Researcher: The target is the bacterial UPF0349 protein AUC31_04210.

Target sequence: MNPIIEFCMSNLANGSEESFAKLEQDPNLDVLEYGCLSYCSQCAESLFALVNGEIVEADTPEELTKKIYEFIEENPLF

Starting antibody Fv, with its heavy chain (HC) and light chain (LC) each numbered sequentially: VH: EVTLKESGPALVKPTQTLTLTCTFSGFSLSTVLVGIGWIRQPPGKALEWLANIDSMDNKYYNPSLKNRLTISKDTSKNQVVLTMTNMDPVDTATYYCARIRQFNFDVWGQGTMVTVSS VL: DIQMTQSPSSLSASVGDRVTITCLASEDIWRFLAWYQQKPGKAPKLLIYAADTLQSGVPSRFSGSGSGTDYTLTISSLQPEDFATYYCQQSYDYPWTFGGGTKVEIK

Here is the predicted structure of the unmutated complex.
Amino acid sequence: MNPIIEFCMSNLANGSEESFAKLEQDPNLDVLEYGCLSYCSQCAESLFALVNGEIVEADTPEELTKKIYEFIEENPLF
Amino acid sequence: EVTLKESGPALVKPTQTLTLTCTFSGFSLSTVLVGIGWIRQPPGKALEWLANIDSMDNKYYNPSLKNRLTISKDTSKNQVVLTMTNMDPVDTATYYCARIRQFNFDVWGQGTMVTVSS
Amino acid sequence: DIQMTQSPSSLSASVGDRVTITCLASEDIWRFLAWYQQKPGKAPKLLIYAADTLQSGVPSRFSGSGSGTDYTLTISSLQPEDFATYYCQQSYDYPWTFGGGTKVEIK
Repeated sequence: MNPIIEFCMSNLANGSEESFAKLEQDPNLDVLEYGCLSYCSQCAESLFALVNGEIVEADTPEELTKKIYEFIEENPLF
Repeated sequence: EVTLKESGPALVKPTQTLTLTCTFSGFSLSTVLVGIGWIRQPPGKALEWLANIDSMDNKYYNPSLKNRLTISKDTSKNQVVLTMTNMDPVDTATYYCARIRQFNFDVWGQGTMVTVSS
Repeated sequence: DIQMTQSPSSLSASVGDRVTITCLASEDIWRFLAWYQQKPGKAPKLLIYAADTLQSGVPSRFSGSGSGTDYTLTISSLQPEDFATYYCQQSYDYPWTFGGGTKVEIK
């Protein structure tokens, strides 16, 4: 039932860590980190996460967090 | 159409417990990231957040009210209940319930005025 | 707790004026900031969420901006129906907190 948010360790190091930390505080989300998600070009060019397997990208951690929540609202699991 | 309506007593005596019910329609509290919050407003004063409850039954309370608050939901009845103990004249206010979406109160009830006096 | 300091507490302006209301958070709220309009005797109405996203059905003369601790609501051309009290509210961290309100009066 909980949305699954997946971060790549390399992208966390590039600036998405603040989004990860904020989202990890939300008990309604399953936030996971992995060593590699096979998105090397996105990792070099933007901040990103996977939301239920779909990529979400942004230029800042604040924008990434906003887009993740918007995506969940627009794409409910049920 | 999403609607919420507060119900409860208009007059409460000091030290009594206030119980307010929020009855809503047009959405389900079983939807992820959806919640109900309670906010009050003393006459002529600013809004004050009281409590939130979400679809996963996570509950959050304003700590300034020293554990006087209890929030619960009955998803099958589309109701959320707020209980506030040990009422005092300073608690006289309009009490609102509102739907939480995207971390804000996007739809509000009309509010119910509660007066606390002897 | 995150304190929301709203200014001015009141203002008067003429129809057609540009009105700016500011909200200062005591710490970074990551653009978890909403603006509400409240007319006398009515419940608040959401205008803007996520600092700059306009709620559906809200006129485009309303806009929000800001980041970090400093946020602004702007009414580009004040209309008679904009007479109201405006509140900002942060939802970054519990307890959620409101600003003290700004009463806008039409001259």

Modeller: All the structures and binding effects we discuss are computed predictions, not laboratory measurements.

Researcher: With the starting design as the reference, the first candidate is HC Phe103→Val. In CDR-H3, that phenylalanine rests against target Tyr69. How does valine do?

Modeller: It scores below the reference, so phenylalanine stays. The prediction cannot place this candidate on the target reliably, which leaves its contacts unknown. A short, branched side chain probably cannot cover the tyrosine as an aromatic ring does.

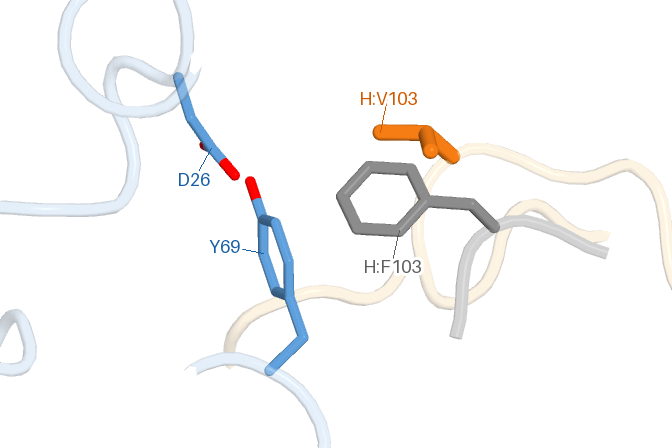
HC Phe103→Val is shown near target Asp26 and Tyr69, with the old side chain gray, the new one orange and target residues blue. Dashes in these pictures mark polar contacts in a single prediction; a bond that most other predictions lack is treated as absent in the text.

Researcher: HC Leu33, in CDR-H1, lies against Tyr69 and Ile72 on a target helix. What about HC Leu33→Gly?

Modeller: Predicted affinity is lower, and the edit is dropped. No dependable binding arrangement emerges. Glycine has no side chain, so it would presumably leave that hydrophobic patch uncovered, and it may loosen the loop too.

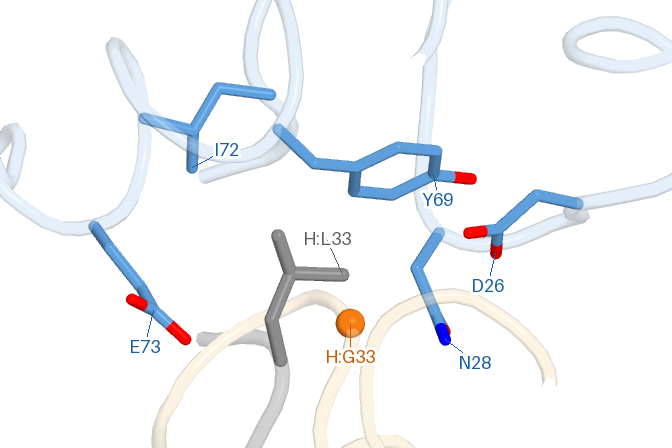
HC Leu33→Gly is shown with target Asp26, Asn28, Tyr69, Ile72 and Glu73.

Researcher: The next candidate combines HC Met56→Asn in CDR-H2 with HC Gln102→Ser in CDR-H3. The methionine touches target Asn28, and the glutamine leans on target Glu73. What happens?

Modeller: The pair scores far above the reference and takes its place. HC Asn56 hydrogen-bonds to target Asn2 and Asn28, and HC Ser102 to target Glu73. Elsewhere, LC Phe32 picks up target Tyr69, LC Ala50 loses contact with target Lys66, and LC Arg31 brings its positive charge near that lysine. The likely benefit is that shorter polar side chains give polar target groups hydrogen bonds in place of simple contact. Because the edits come together, neither can take the credit alone.

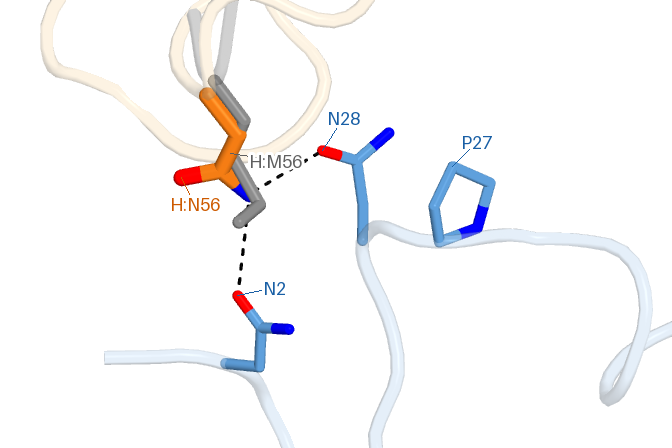
HC Met56→Asn is shown with target Asn2, Pro27 and Asn28.

Researcher: On that new reference, HC Asp54 in CDR-H2 hydrogen-bonds to target Asn28. How does HC Asp54→Gln compare?

Modeller: It is predicted to be very harmful, so aspartate is kept. The modelled complex is too uncertain to read contacts from. Glutamine can form hydrogen bonds, but it is longer and uncharged, which suggests that this spot depends on aspartate's reach, its charge or both.

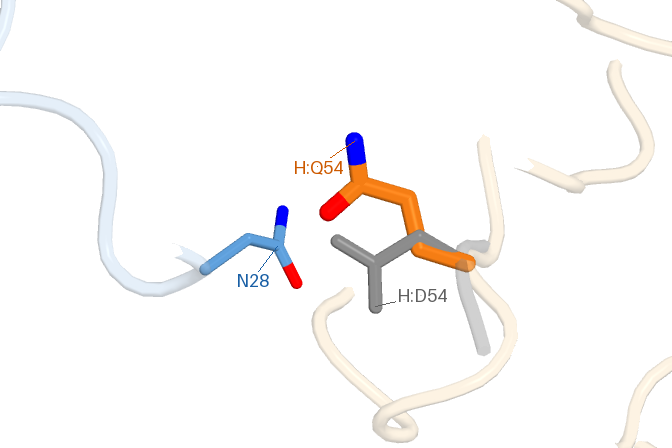
HC Asp54→Gln is laid onto the earlier design's pose beside target Asn28.

Researcher: LC Trp30, in CDR-L1, spreads over target Glu18, Ser19, Lys22, Pro61, Glu62 and Thr65. What does LC Trp30→Asp do?

Modeller: Its predicted affinity is far lower, and the reference stands. There is no trustworthy placement for this candidate. I would infer that it loses a broad ring bridging helical stretches of the target, and a negative charge near target Glu18 and Glu62 could add repulsion.

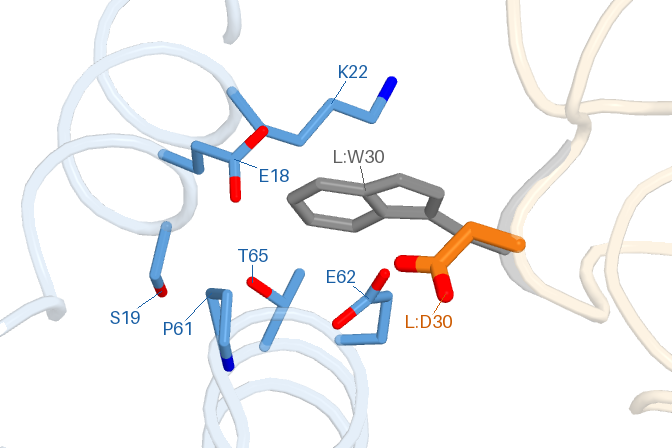
LC Trp30→Asp is overlaid on the earlier design's pose with target Glu18, Ser19, Lys22, Pro61, Glu62 and Thr65.

Researcher: And LC Trp30→Leu, facing those same residues?

Modeller: Leucine also scores far below the reference and is set aside, again without a reliable structure. Since it is neutral, charge repulsion cannot be the whole explanation at this position. Being hydrophobic seems insufficient as well, so the size and flat shape of the tryptophan ring probably matter.

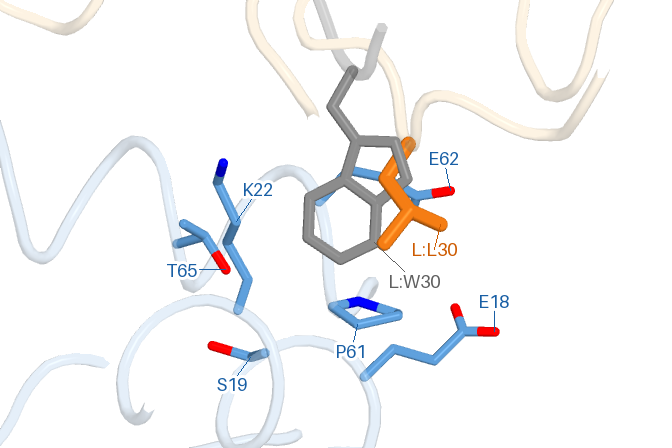
LC Trp30→Leu is shown among target Glu18, Ser19, Lys22, Pro61, Glu62 and Thr65.

Researcher: Back in CDR-H2, HC Asn58 sits against target Pro27 and hydrogen-bonds to target Asn28. How does HC Asn58→Thr fare?

Modeller: Predicted affinity is much lower, so asparagine remains. Threonine only grazes target Pro27 and makes no hydrogen bond to target Asn28, which also loses its contact with HC Leu33. The threonine hydroxyl sits closer to the backbone than the asparagine amide and probably cannot reach as far toward this target loop.

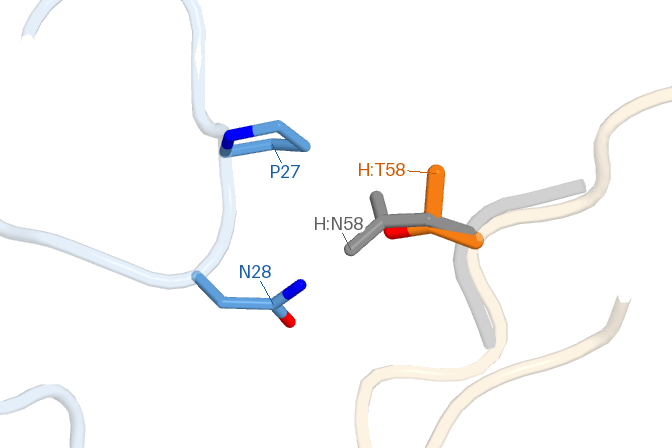
HC Asn58→Thr is shown beside target Pro27 and Asn28.

Researcher: HC Leu33→Gly comes up again, now in a reference where the leucine touches target Asn28 as well as Tyr69 and Ile72. What is the result here?

Modeller: It scores far below this reference, and leucine is retained. How the candidate would sit remains unresolved. Glycine loses in both backgrounds, which supports the idea that leucine's nonpolar bulk fills a useful space against the target.

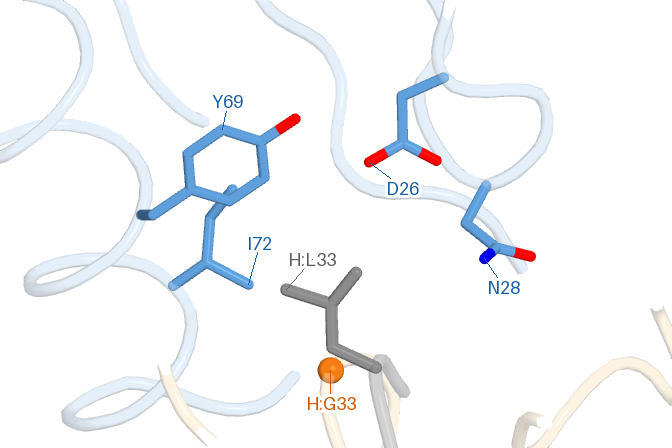
HC Leu33→Gly is shown with target Asp26, Asn28, Tyr69 and Ile72.

Researcher: What about HC Ser102→Gly, at the CDR-H3 serine that hydrogen-bonds to target Glu73?

Modeller: That edit is predicted to be strongly harmful and is not carried forward. Glycine makes only faint contact with target Glu73, and HC Leu33 no longer meets target Asn28. Serine's value therefore seems to lie in offering a hydroxyl to the carboxylate, beyond merely being small, though extra loop flexibility could also count against glycine.

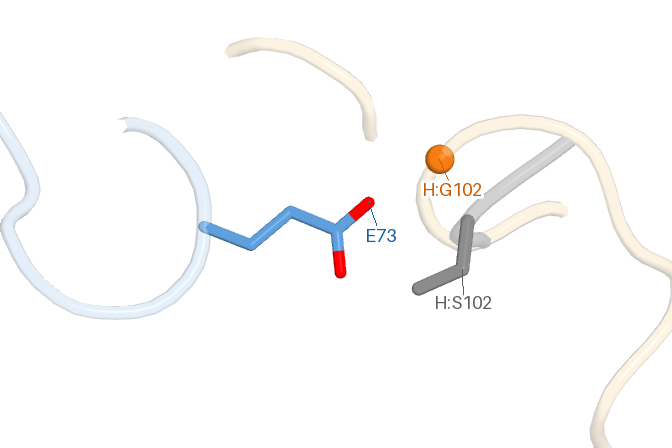
HC Ser102→Gly is shown next to target Glu73.

Researcher: LC Arg31, in CDR-L1, lies close to the similarly charged target Lys66. How does LC Arg31→Phe turn out?

Modeller: Predicted affinity is higher, and this candidate becomes the reference. The new ring settles against target Thr65 and Lys66, and LC Asp52 gains a salt bridge with that lysine. In exchange, LC Trp30 gives up target Ser19 and Pro61, and LC Phe32 gives up target Tyr69. Phenylalanine plausibly helps by removing repulsion while giving the lysine's hydrocarbon stem a surface to lie on.

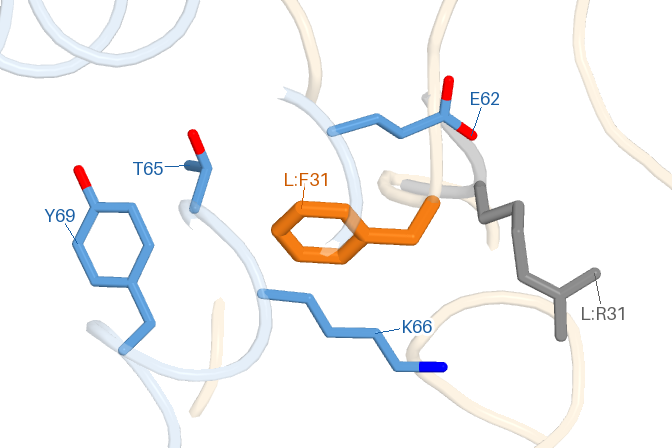
LC Arg31→Phe is shown with target Glu62, Thr65, Lys66 and Tyr69.

Researcher: LC Trp30 now contacts target Glu18, Lys22, Glu62 and Thr65. What follows from LC Trp30→Ser?

Modeller: The candidate scores far below the new reference, so tryptophan stays. Serine keeps only the contact with target Glu62. LC Phe31 shifts from target Thr65 to Glu62, and LC Phe32 picks up target Thr65 and Tyr69. Those neighbouring rings apparently cannot make up for the surface that tryptophan covers.

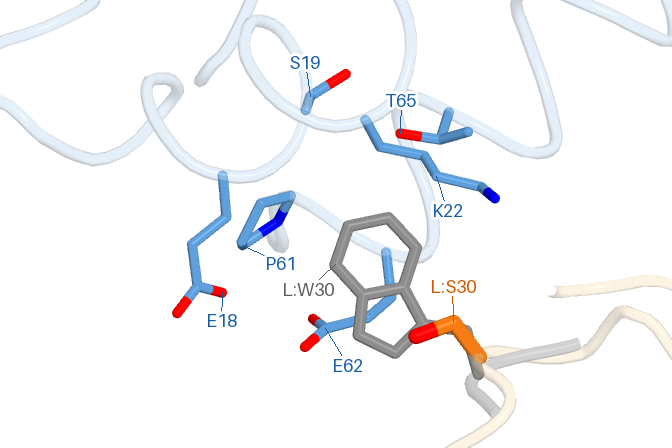
LC Trp30→Ser is shown with target Glu18, Ser19, Lys22, Pro61, Glu62 and Thr65.

Researcher: Another candidate pairs HC Asn56→Ser with LC Trp30→Thr. The asparagine hydrogen-bonds to target Asn2 and Asn28, and the tryptophan covers the same helical patch. Where does it land?

Modeller: Together the edits are predicted to be very harmful, and neither is kept. HC Ser56 still bonds to target Asn28 but loses target Asn2, while LC Thr30 rests only on target Glu62. The other replacements of LC Trp30 make the missing ring the likelier cause, but the cost of each edit cannot be separated.

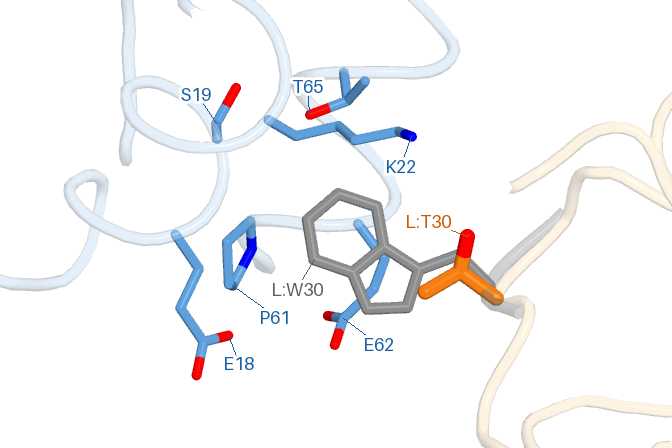
LC Trp30→Thr is shown facing target Glu18, Ser19, Lys22, Pro61, Glu62 and Thr65.

Researcher: In CDR-L2, LC Thr53 just brushes target Lys66. What is predicted for LC Thr53→Asp?

Modeller: It scores about level with the reference, so it is predicted to be harmless, and the reference is unchanged. Aspartate forms a salt bridge with target Lys66 but also comes near the negative target Glu70. Attraction and repulsion may roughly cancel, since an added charge feels all its neighbours.

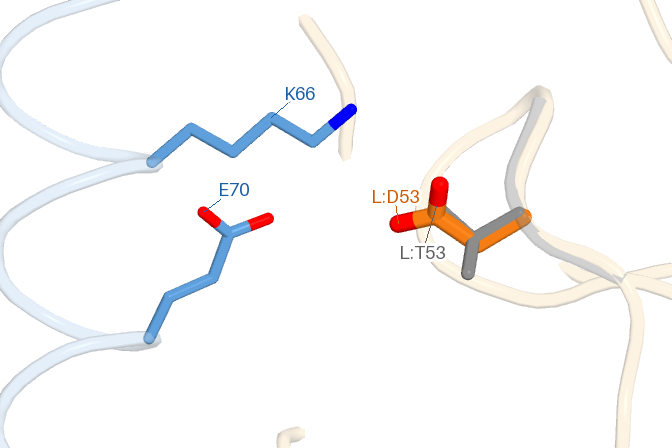
LC Thr53→Asp is shown with target Lys66 and Glu70.

Researcher: How about HC Asn58→Val together with LC Trp30→Ser? The asparagine engages target Pro27 and Asn28, and the tryptophan target Glu18, Lys22, Glu62 and Thr65.

Modeller: Predicted affinity is far lower, and both edits are dropped. HC Val58 stays against target Pro27, but its side chain cannot hydrogen-bond to target Asn28. LC Ser30 again holds only target Glu62, with the same shifts of LC Phe31 and LC Phe32. The serine edit already scores far below the reference alone, so valine's own effect is unclear.

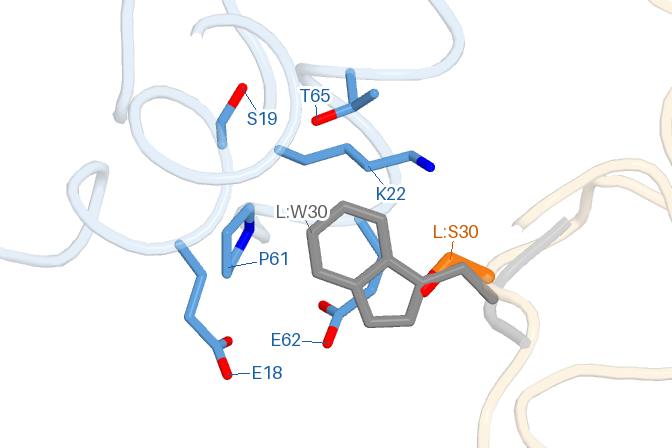
LC Trp30→Ser is shown among target Glu18, Ser19, Lys22, Pro61, Glu62 and Thr65.

Researcher: LC Trp30→Gln puts a longer polar side chain on that same patch. How does it compare?

Modeller: It scores far below the reference, which keeps its tryptophan. Despite its length, glutamine contacts only target Glu62, and the neighbouring phenylalanines rearrange their contacts as they do with serine. Although this patch is rich in charged residues, it seems to favor a broad ring lying across their carbon stems over a flexible polar partner.

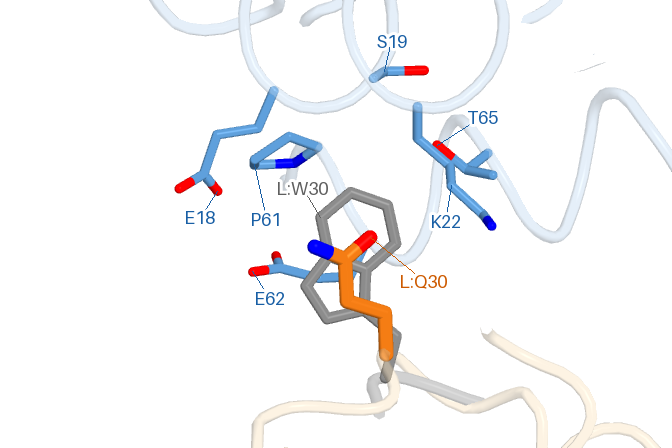
LC Trp30→Gln is shown with target Glu18, Ser19, Lys22, Pro61, Glu62 and Thr65.

Researcher: LC Phe32, also in CDR-L1, lies against target Lys22. What does LC Phe32→Gln give?

Modeller: It gives a much lower predicted affinity, so phenylalanine remains. Glutamine scarcely reaches target Lys22. Meanwhile, HC Arg101 gains close contact with target Glu73, LC Trp30 meets target Pro61, and LC Phe31 trades target Thr65 for Glu62. These adjustments apparently do not replace an aromatic face against the lysine.

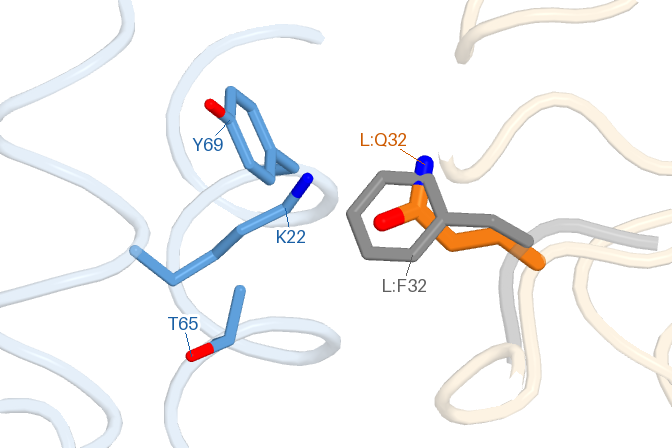
LC Phe32→Gln is shown near target Lys22, Thr65 and Tyr69.

Researcher: Which design comes out best overall?

Modeller: The one carrying HC Met56→Asn, HC Gln102→Ser and LC Arg31→Phe. It scores far above the starting design, and its interface is predicted with confidence.

Final sequence: VH: EVTLKESGPALVKPTQTLTLTCTFSGFSLSTVLVGIGWIRQPPGKALEWLANIDSNDNKYYNPSLKNRLTISKDTSKNQVVLTMTNMDPVDTATYYCARIRSFNFDVWGQGTMVTVSS VL: DIQMTQSPSSLSASVGDRVTITCLASEDIWFFLAWYQQKPGKAPKLLIYAADTLQSGVPSRFSGSGSGTDYTLTISSLQPEDFATYYCQQSYDYPWTFGGGTKVEIK

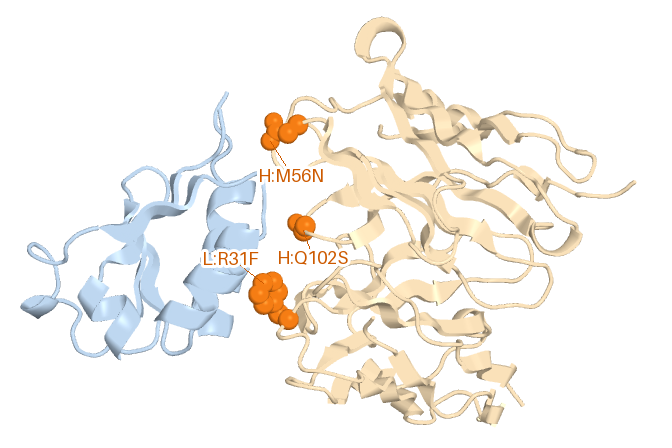
The whole final complex is shown with the target pale blue, the binder pale orange and the side chains that differ from the start as orange spheres.

Researcher: So what does this target want from a binder?

Modeller: On the light chain, the predictions favor an aromatic CDR-L1 against the target's helices. LC Trp30 spans target Glu18, Lys22, Glu62 and Thr65, LC Phe31 covers target Thr65 and Lys66, and LC Phe32 lies on target Lys22. LC Asp52 pairs with target Lys66, and LC Tyr92 meets target Lys22 through close contact and a backbone hydrogen bond, though no candidate edits either.

On the heavy chain, they favor hydrophobic bulk from HC Leu33 and HC Phe103 around target Tyr69, flanked by short polar side chains with suitable reach. HC Asp54, HC Asn56 and HC Asn58 hydrogen-bond to target Asn28, and HC Ser102 to target Glu73. HC Arg101 adds a salt bridge to that glutamate and HC Val32 rests on target Pro3, both without alternatives to compare.

The predictions argue against replacing the aromatic rings with smaller side chains, putting glycine at HC positions 33 or 102, or changing the reach of HC Asp54 or HC Asn58. Near target Lys66, they prefer a neutral ring to a positive charge, and show no gain from an extra acid that also approaches target Glu70.